This site asks a binder to do two jobs at once. Much of it is greasy helix surface, which rewards apolar and aromatic side chains, but the grease is ringed by arginines and broken up by acidic and amide groups that punish a poorly placed charge. The target is a ribbon-helix-helix domain-containing protein from Ancylobacter mangrovi, and the binder is a nanobody. Every structure and every ranking below was computed; nothing here was measured at the bench.

Target sequence: MSIVRNSIRKRTIIIGRHVTSVSLEDDFYNALKEIAAARHLPLFALINMIDADRRTSNLSSALRLFVLGEARNGRLPPART
Starting nanobody: QVQLQESGGGLVQAGGSLRLSCKASGITFSDYYFTWYRQAPGKERELVALISIRRYTYTVDSVKGRFTISRDNVQNTVYLEMNNLKPEDTAVYYCNARLLYSGVDYWGQGTQVTVSS

Computed backbone of the complex, before any changes:
């Protein structure tokens, strides 16, 4: 079942030396890119850091929680309507 | 009161080595990831290296193989080992501490590194 407003998409990423995939909605993936740019990090480095330090077994969940924390601190622009 | 105190900067000849330290107080050190940035006169601040809570590291290509970031959770200190220094490494080096999920961060005041040719 797809979500009408924000499809979940598989994304291929590199963790250490391994290729893996995460399932993320476009808004979350784009937010990660914005955060990485603001911190002067390549996206792969941000994702690897989150993966290394996550407290859950699910990387997609850790990435969403990371984005949520940035939004709560006002570090993301408002969503476009 | 949170404080990050950088030290270990100075004047060094090209090809030389320095070790920068960033001593943290007023935080639970093991909850933070740390980043070294640098800023040369007239330039934008740029990332140098990052170390995560569980010691994932990233180092920018321009200093890869020459600079090494590490952390000591007992001494509450982050290090930047700088080898084979070049004049283009001349800058003020800043330490940043940041919580992974809340994103709250702190900056040190910086330490000057000057590499003479």
């Amino acid at each position: 079942m797809s979500i009408v407003r924000n499809s979940i998409r598989k994304r291929t990423i590199i963790i250490g030396r391994h290729v893996t995939s995460v399932s993320l909605e476009d808004d979350f993936y784009n937010a990660l890119k914005e955060i990485a740019a603001a911190r002067h990090l390549p996206l792969f480095a941000l994702i690897n850091m989150i993966d290394a330090d996550r407290r859950t077994s699910n990387l997609s969940s850790a990435l969403r929680l990371f984005v949520l924390g940035e939004a709560r601190n006002g570090r993301l622009p408002p969503a476009r309507t | 009161q949170v404080q990050l105190q950088e030290s270990g900067g100075g004047l060094v000849q090209a090809g030389g080595s320095l070790r920068l330290s960033c001593k943290a107080s007023g935080i639970t050190f093991s909850d933070y990831y740390f980043t070294w940035y640098r800023q040369a006169p007239g330039k934008e601040r740029e990332l140098v290296a990052l170390i995560s809570i569980r010691r994932y590291t990233y180092t920018v290509d321009s200093v890869k193989g020459r600079f090494t970031i590490s952390r000591d959770n007992v001494q509450n200190t982050v290090y930047l080992e700088m080898n084979n220094l070049k004049p283009e490494d001349t800058a003020v080096y800043y330490c940043n501490a940041r919580l992974l999920y809340s994103g709250v961060d702190y900056w040190g005041q910086g330490t000057q590194v000057t590499v003479s040719s």

Numbering is sequential along each chain, not a standard antibody scheme. On the target, L41, P42, F44, A45, M49, I50, A62, L65 and F66 supply the apolar surface. R39, R54, R55 and R75 bring positive charge, D53 and E70 negative charge, and N48 and N73 amides. The nanobody covers this with all three CDRs plus framework residues Y37 and L47. Each candidate below was compared with the incumbent, meaning the best design up to that point.

Candidate 1: L50R/L100N

Binder L50, in CDR2, sat against the target's L41 and M49. Binder L100, in CDR3, covered M49 and F66. This candidate replaced the first with a long cation and the second with a polar amide. It ranked far lower than the starting design, which stayed the incumbent. The model could not place either new side chain reliably, so there are no new contacts to read. The likely problem is setting charge and polarity among apolar side chains, though the pair can't be split.

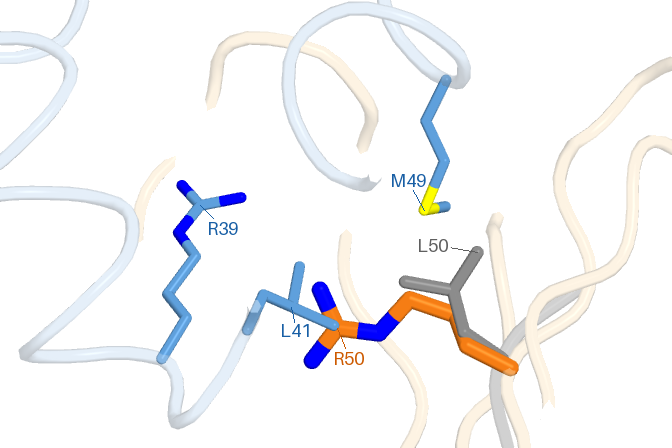
Close-up of L50R near target residues R39, L41 and M49, with the old side chain in gray, the new one in orange and the target in blue. The close-ups each come from a single predicted structure, whose polar contacts are dashed; a bond that most other predictions lack is treated as absent in the text.

Candidate 2: Y58I/G103Y

Binder Y58, in CDR2, lay over the target's P42, F44 and A45, while G103 in CDR3 made a backbone hydrogen bond to R75. The substitutions removed an aromatic ring at one site and added one at the other. Predicted binding was far weaker, and the incumbent stood. Again the modelled pose was too uncertain to give contacts. Losing the ring over P42 and F44, or crowding the glycine site, could each explain it.

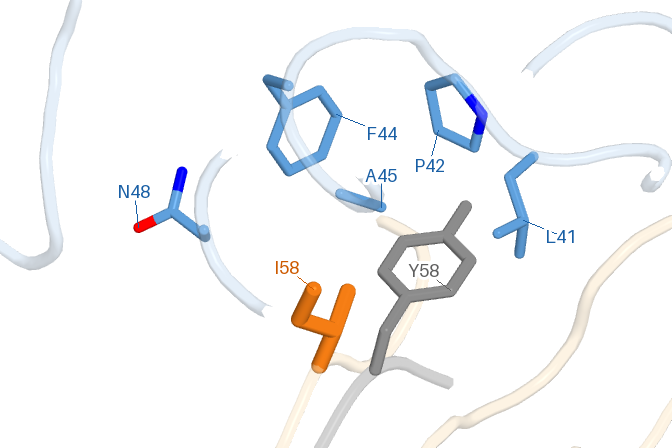
Close-up of Y58I with target residues L41, P42, F44, A45 and N48.

Candidate 3: L50F/S102G

L50 returned here, this time exchanged for another apolar residue. Its partner was S102 in CDR3, whose backbone hydrogen-bonded to the target's N73 and R75. The candidate ranked level with the incumbent and was not carried forward. F50 kept both L41 and M49. G102 stayed near N73 and R75 but lost the hydrogen bonds, and binder R98 let go of R39. Phenylalanine probably passed because it preserved the apolar character at position 50.

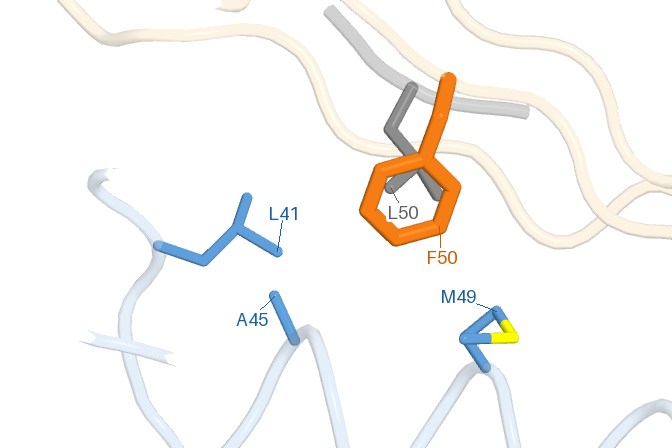
Close-up of L50F with target residues L41, A45 and M49.

Candidate 4: Y33Q

Binder Y33, in CDR1, hydrogen-bonded to the target's R39 and rested on M49. Glutamine is smaller, not aromatic, and ends in a neutral amide. This single substitution was predicted to strengthen binding, so Y33Q was carried forward and became part of the incumbent. Q33 held on to M49 and exchanged the R39 hydrogen bond for one to D53. A plausible reason is that a neutral amide suits an acidic neighbor while its aliphatic portion still covers the methionine.

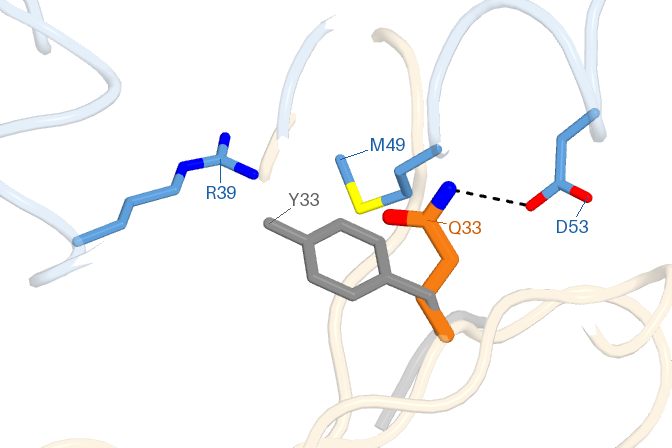
Close-up of Y33Q with target residues R39, M49 and D53.

Candidate 5: Y56W

In the new incumbent, binder Y56 of CDR2 touched the target's A45, N48, M49 and A52. Tryptophan offered a larger aromatic surface at the same spot. The ranking did not move, and the incumbent kept its tyrosine. W56 reached the same four residues, while neighboring binder R54 lost its contact with A52. The extra ring area seems to have found nothing new to cover.

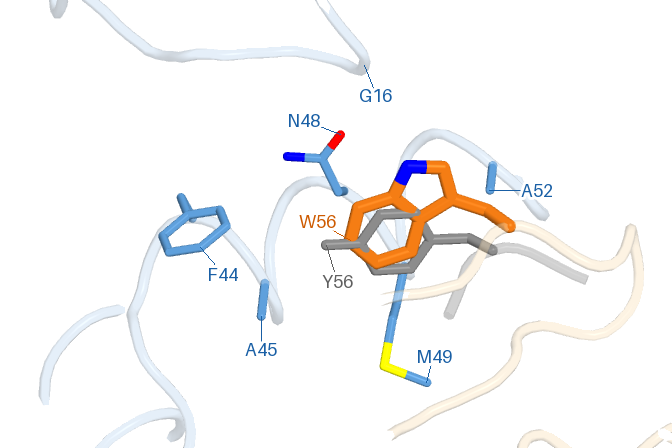
Close-up of Y56W with target residues G16, F44, A45, N48, M49 and A52.

Candidate 6: Q33Y/R98G

This candidate put tyrosine back at position 33, giving up a glutamine that touched M49 and hydrogen-bonded to D53. It also cut R98 in CDR3 down to glycine. That arginine lay against the target's R39, with like charges nearby on R39 and R75. Predicted binding was weaker, and neither substitution was kept. Y33 touched only M49, and G98 had no steady contact. The lost D53 hydrogen bond and the lost arginine contact are both reasonable suspects, and this pair can't separate them.

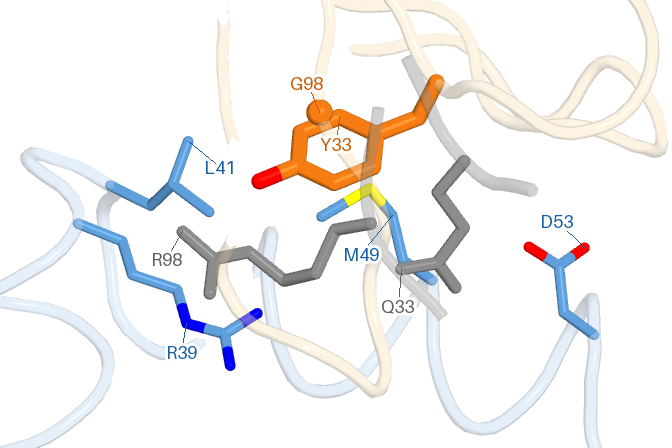
Close-up of Q33Y and R98G with target residues R39, L41, M49 and D53.

Candidate 7: Y56F/D105Q

Phenylalanine at position 56 keeps tyrosine's ring but drops the hydroxyl. D105, near the end of CDR3, had no steady target contact before it became glutamine. Together they matched the incumbent, which was left unchanged. F56 kept A45, N48 and M49 but not A52, and Q105 still touched nothing steadily. Binder R54 gained a hydrogen bond to the backbone of A52, while Y37 lost its own to the backbone of R39. The tyrosine hydroxyl was probably not doing much.

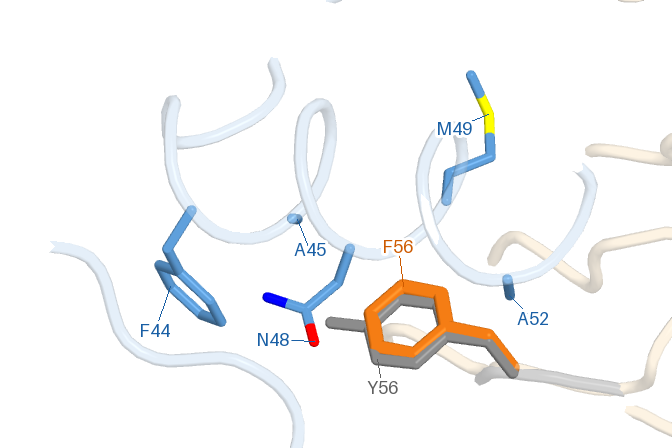
Close-up of Y56F with target residues F44, A45, N48, M49 and A52.

Candidate 8: I53R

Binder I53, in CDR2, made a backbone hydrogen bond to the target's D53 and also rested against that residue. Arginine put a positive charge opposite the aspartate. It ranked far lower than the incumbent, which stood. R53 still touched D53, but it also came close to the target's R55, a like charge. The backbone hydrogen bond was gone, as was Q33's to D53. Repulsion from R55 may well have contributed.

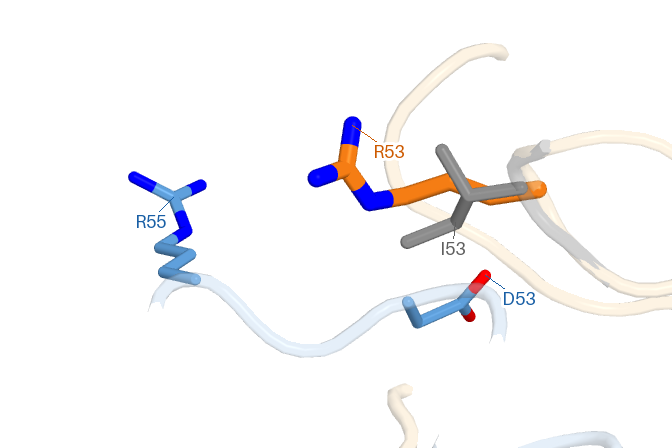
Close-up of I53R with target residues D53 and R55.

Candidate 9: D105Q

Here the CDR3 substitution from candidate 7 was tried alone, replacing an acid that had no steady target contact with a neutral amide. The result was a tie, and the incumbent stayed as it was. Q105 also made no steady contact; the only recorded change was that framework L47 lost H40. The position probably lies too far from the target for its side chain to matter much.

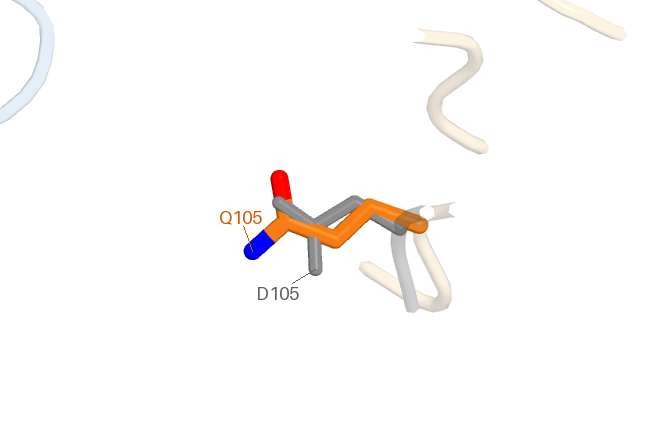
Close-up of D105Q, where no target residue is close enough to be drawn.

Candidate 10: I53R/Y56F

Arginine at 53 came back, now paired with phenylalanine at 56. The residues replaced were the isoleucine held to D53 and the tyrosine lying over A45, N48, M49 and A52. Predicted binding was weaker than the incumbent's, so neither was adopted. R53 now formed a salt bridge with D53, and F56 kept all its contacts but A52. Q33 again lost its hydrogen bond to D53. The new ion pair apparently did not repay the hydrogen bonds lost around that aspartate.

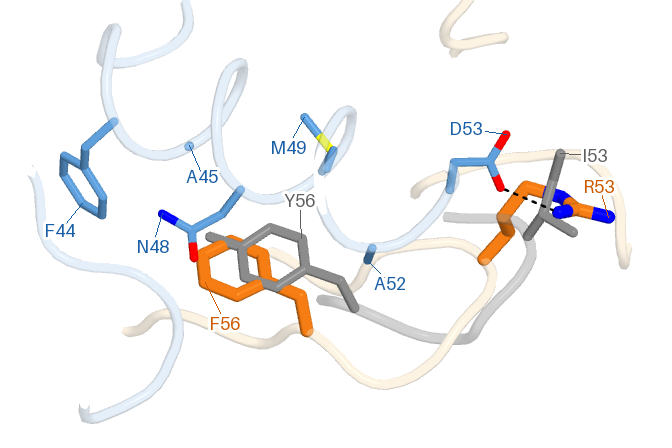
Close-up of Y56F and I53R with target residues F44, A45, N48, M49, A52 and D53.

Candidate 11: L50S/S102P

Serine at 50 removed most of the apolar side chain that covered L41 and M49. Proline at 102 replaced the residue whose backbone bonded to N73 and R75. The candidate came out even with the incumbent and was not adopted. S50 kept M49 but lost L41, and P102 was merely near N73. Elsewhere, Q33 gained a hydrogen bond to the backbone of M49, and Y101 gained one to the backbone of A62. Those gains may have offset the losses.

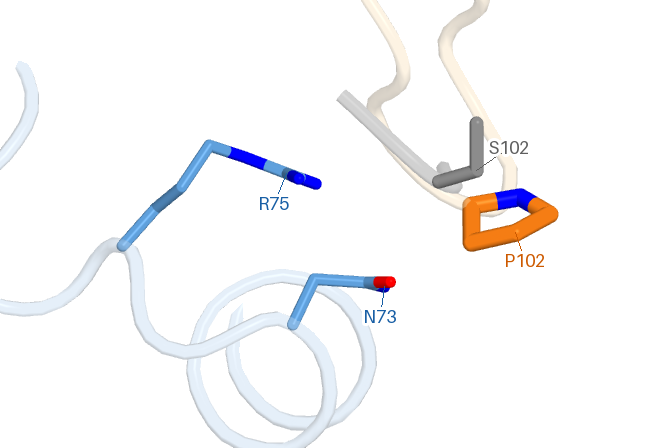
Close-up of S102P with target residues N73 and R75.

Candidate 12: S102Y/G103L

Both substitutions enlarged the CDR3 tip. S102 supplied backbone hydrogen bonds to N73 and R75, and G103 sat loosely by E70 and R75. The pair was predicted to weaken binding, and the incumbent held. Y102 lost the hydrogen bonds and only skirted E70 and N73, while L103 lay against N73. Since S102G had tied after losing the same bonds, added bulk is the likelier culprit.

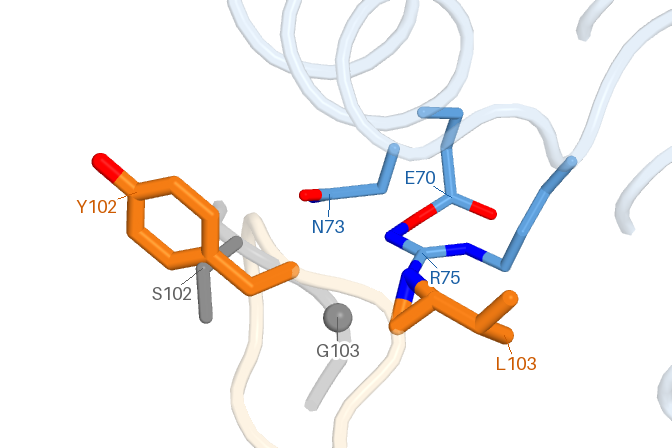
Close-up of S102Y and G103L with target residues E70, N73 and R75.

Candidate 13: R54E/Y101H

Binder R54, in CDR2, touched A52 and made a backbone hydrogen bond to D53. Binder Y101, in CDR3, covered the target's L65 and F66. One substitution reversed a charge, and the other swapped a large aromatic for a smaller, more polar one. The candidate ranked lower and was dropped. E54 kept its partners and also pressed against D53, but H101 lost both L65 and F66, and L100 lost I50 and F66. The lost apolar contact probably hurt, though the acid beside D53 can't be ruled out.

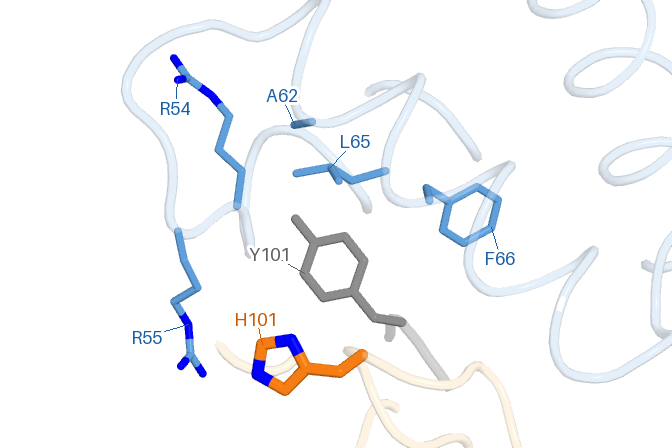
Close-up of Y101H with target residues R54, R55, A62, L65 and F66.

Candidate 14: S52H

Binder S52, in CDR2, was a small residue hydrogen-bonded to the target's D53. Histidine brought a much bulkier ring. Predicted binding was far weaker, leaving the incumbent in place. No dependable pose emerged, so the contacts can't explain the drop. Size is the simplest guess.

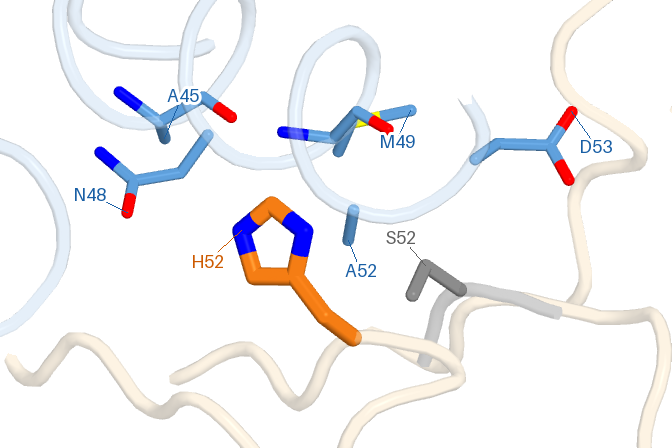
Close-up of S52H with target residues A45, N48, M49, A52 and D53.

Candidate 15: I53E/V104L

Position 53 now received an acid in place of the isoleucine lying against D53. V104, which sat loosely near R75 at the end of CDR3, became leucine. The pair ranked far below the incumbent and was rejected. E53 kept the backbone hydrogen bond to D53 and formed a salt bridge with R55, but its charge sat close to the like-charged aspartate. L104 had no steady contact. Acid-acid repulsion is the likely cost.

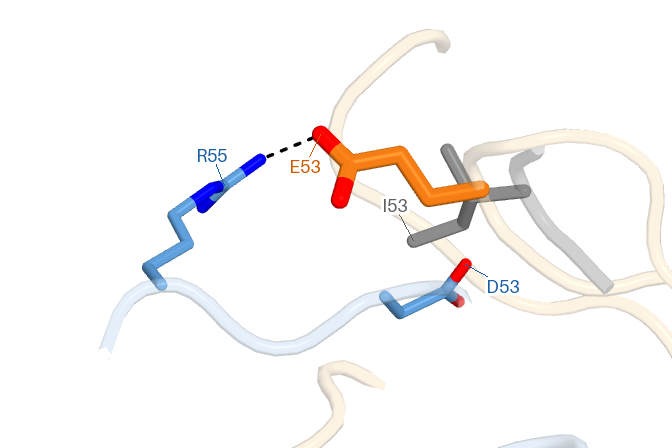
Close-up of I53E with target residues D53 and R55.

Candidate 16: R54V/Y56I

Both CDR2 substitutions gave branched aliphatic residues. R54 had touched A52 and hydrogen-bonded to D53 through its backbone; Y56 had covered A45, N48, M49 and A52. Predicted binding was weaker, and the incumbent remained. V54 kept both of its interactions, whereas I56 kept only A52. The missing aromatic surface at 56 is the probable cause, since phenylalanine and tryptophan there had held level.

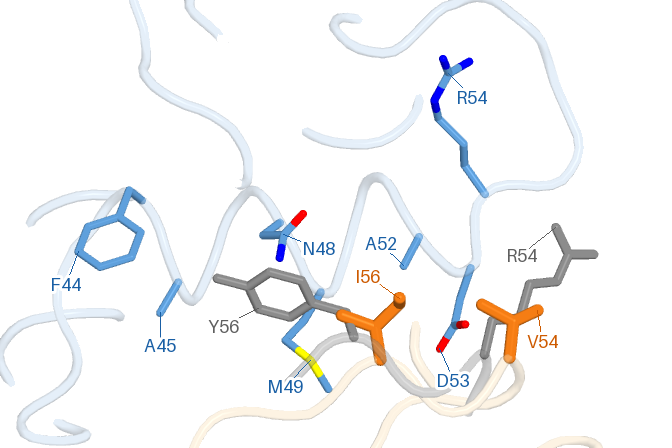
Close-up of Y56I and R54V with target residues F44, A45, N48, M49, A52, D53 and R54.

Candidate 17: Y56F/Y101W

Phenylalanine at 56 returned, paired with tryptophan in place of the Y101 that covered L65 and F66. This candidate ranked higher than the incumbent, so both substitutions were carried forward. F56 kept A45, N48 and M49. W101 held L65 and F66 and added A62 and the target's R54. The larger aromatic surface is the likely source of the gain, because Y56F had brought none beside the neutral D105Q, but Y101W was never tested alone.

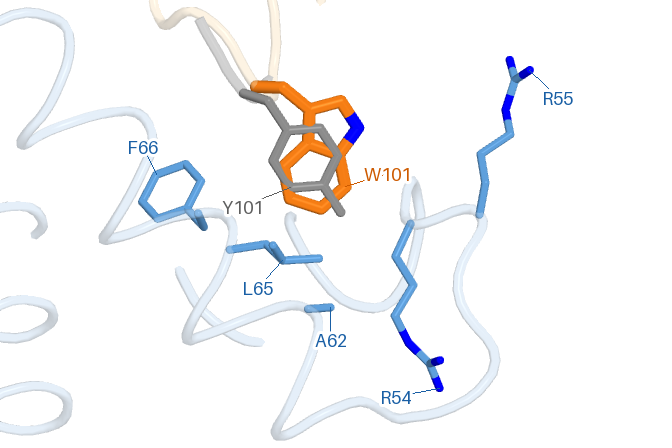
Close-up of Y101W with target residues R54, R55, A62, L65 and F66.

The best design overall was therefore the starting nanobody with Y33Q/Y56F/Y101W. It ranked far higher than the start, with moderate confidence in its modelled interface.

Final nanobody: QVQLQESGGGLVQAGGSLRLSCKASGITFSDYQFTWYRQAPGKERELVALISIRRFTYTVDSVKGRFTISRDNVQNTVYLEMNNLKPEDTAVYYCNARLLWSGVDYWGQGTQVTVSS

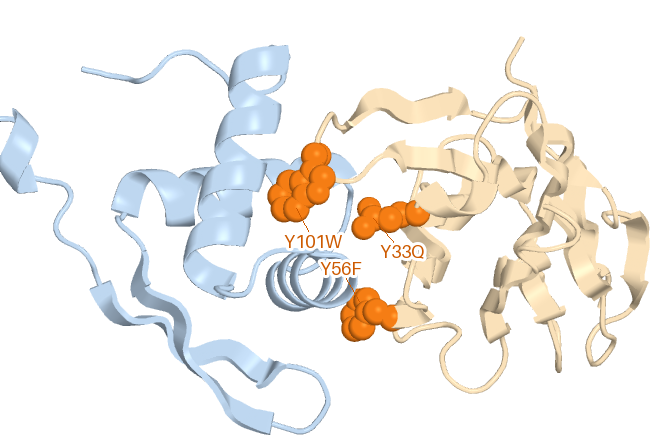
The whole final complex, with the target in pale blue, the binder in pale orange and the side chains that differ from the start as orange spheres.

What this target wants from a binder

The predictions favor broad aromatic cover over the helices. Position 101 appears to want a large ring against A62, L65 and F66, and position 56 a flat aromatic over A45, N48 and M49; isoleucine there sat in a weaker pair. Y58 is best left aromatic over P42 and F44, although its one replacement came with a second change. Position 50 took phenylalanine or serine without loss, but arginine appeared only in a failed pair.

Around the target's D53, the predictions favor neutral, modest side chains: glutamine at 33, serine at 52 and isoleucine at 53. Either charge at 53 ranked lower, even when it formed a salt bridge. R98 is worth keeping, with the doubt that it was only removed alongside Q33.

At the CDR3 tip, small residues look safest. Position 102 tolerated glycine and proline, while both pairs that enlarged G103 did worse. D105 seems free to change. Above all, avoid bulk at the tight spots and charge beside D53 and R55.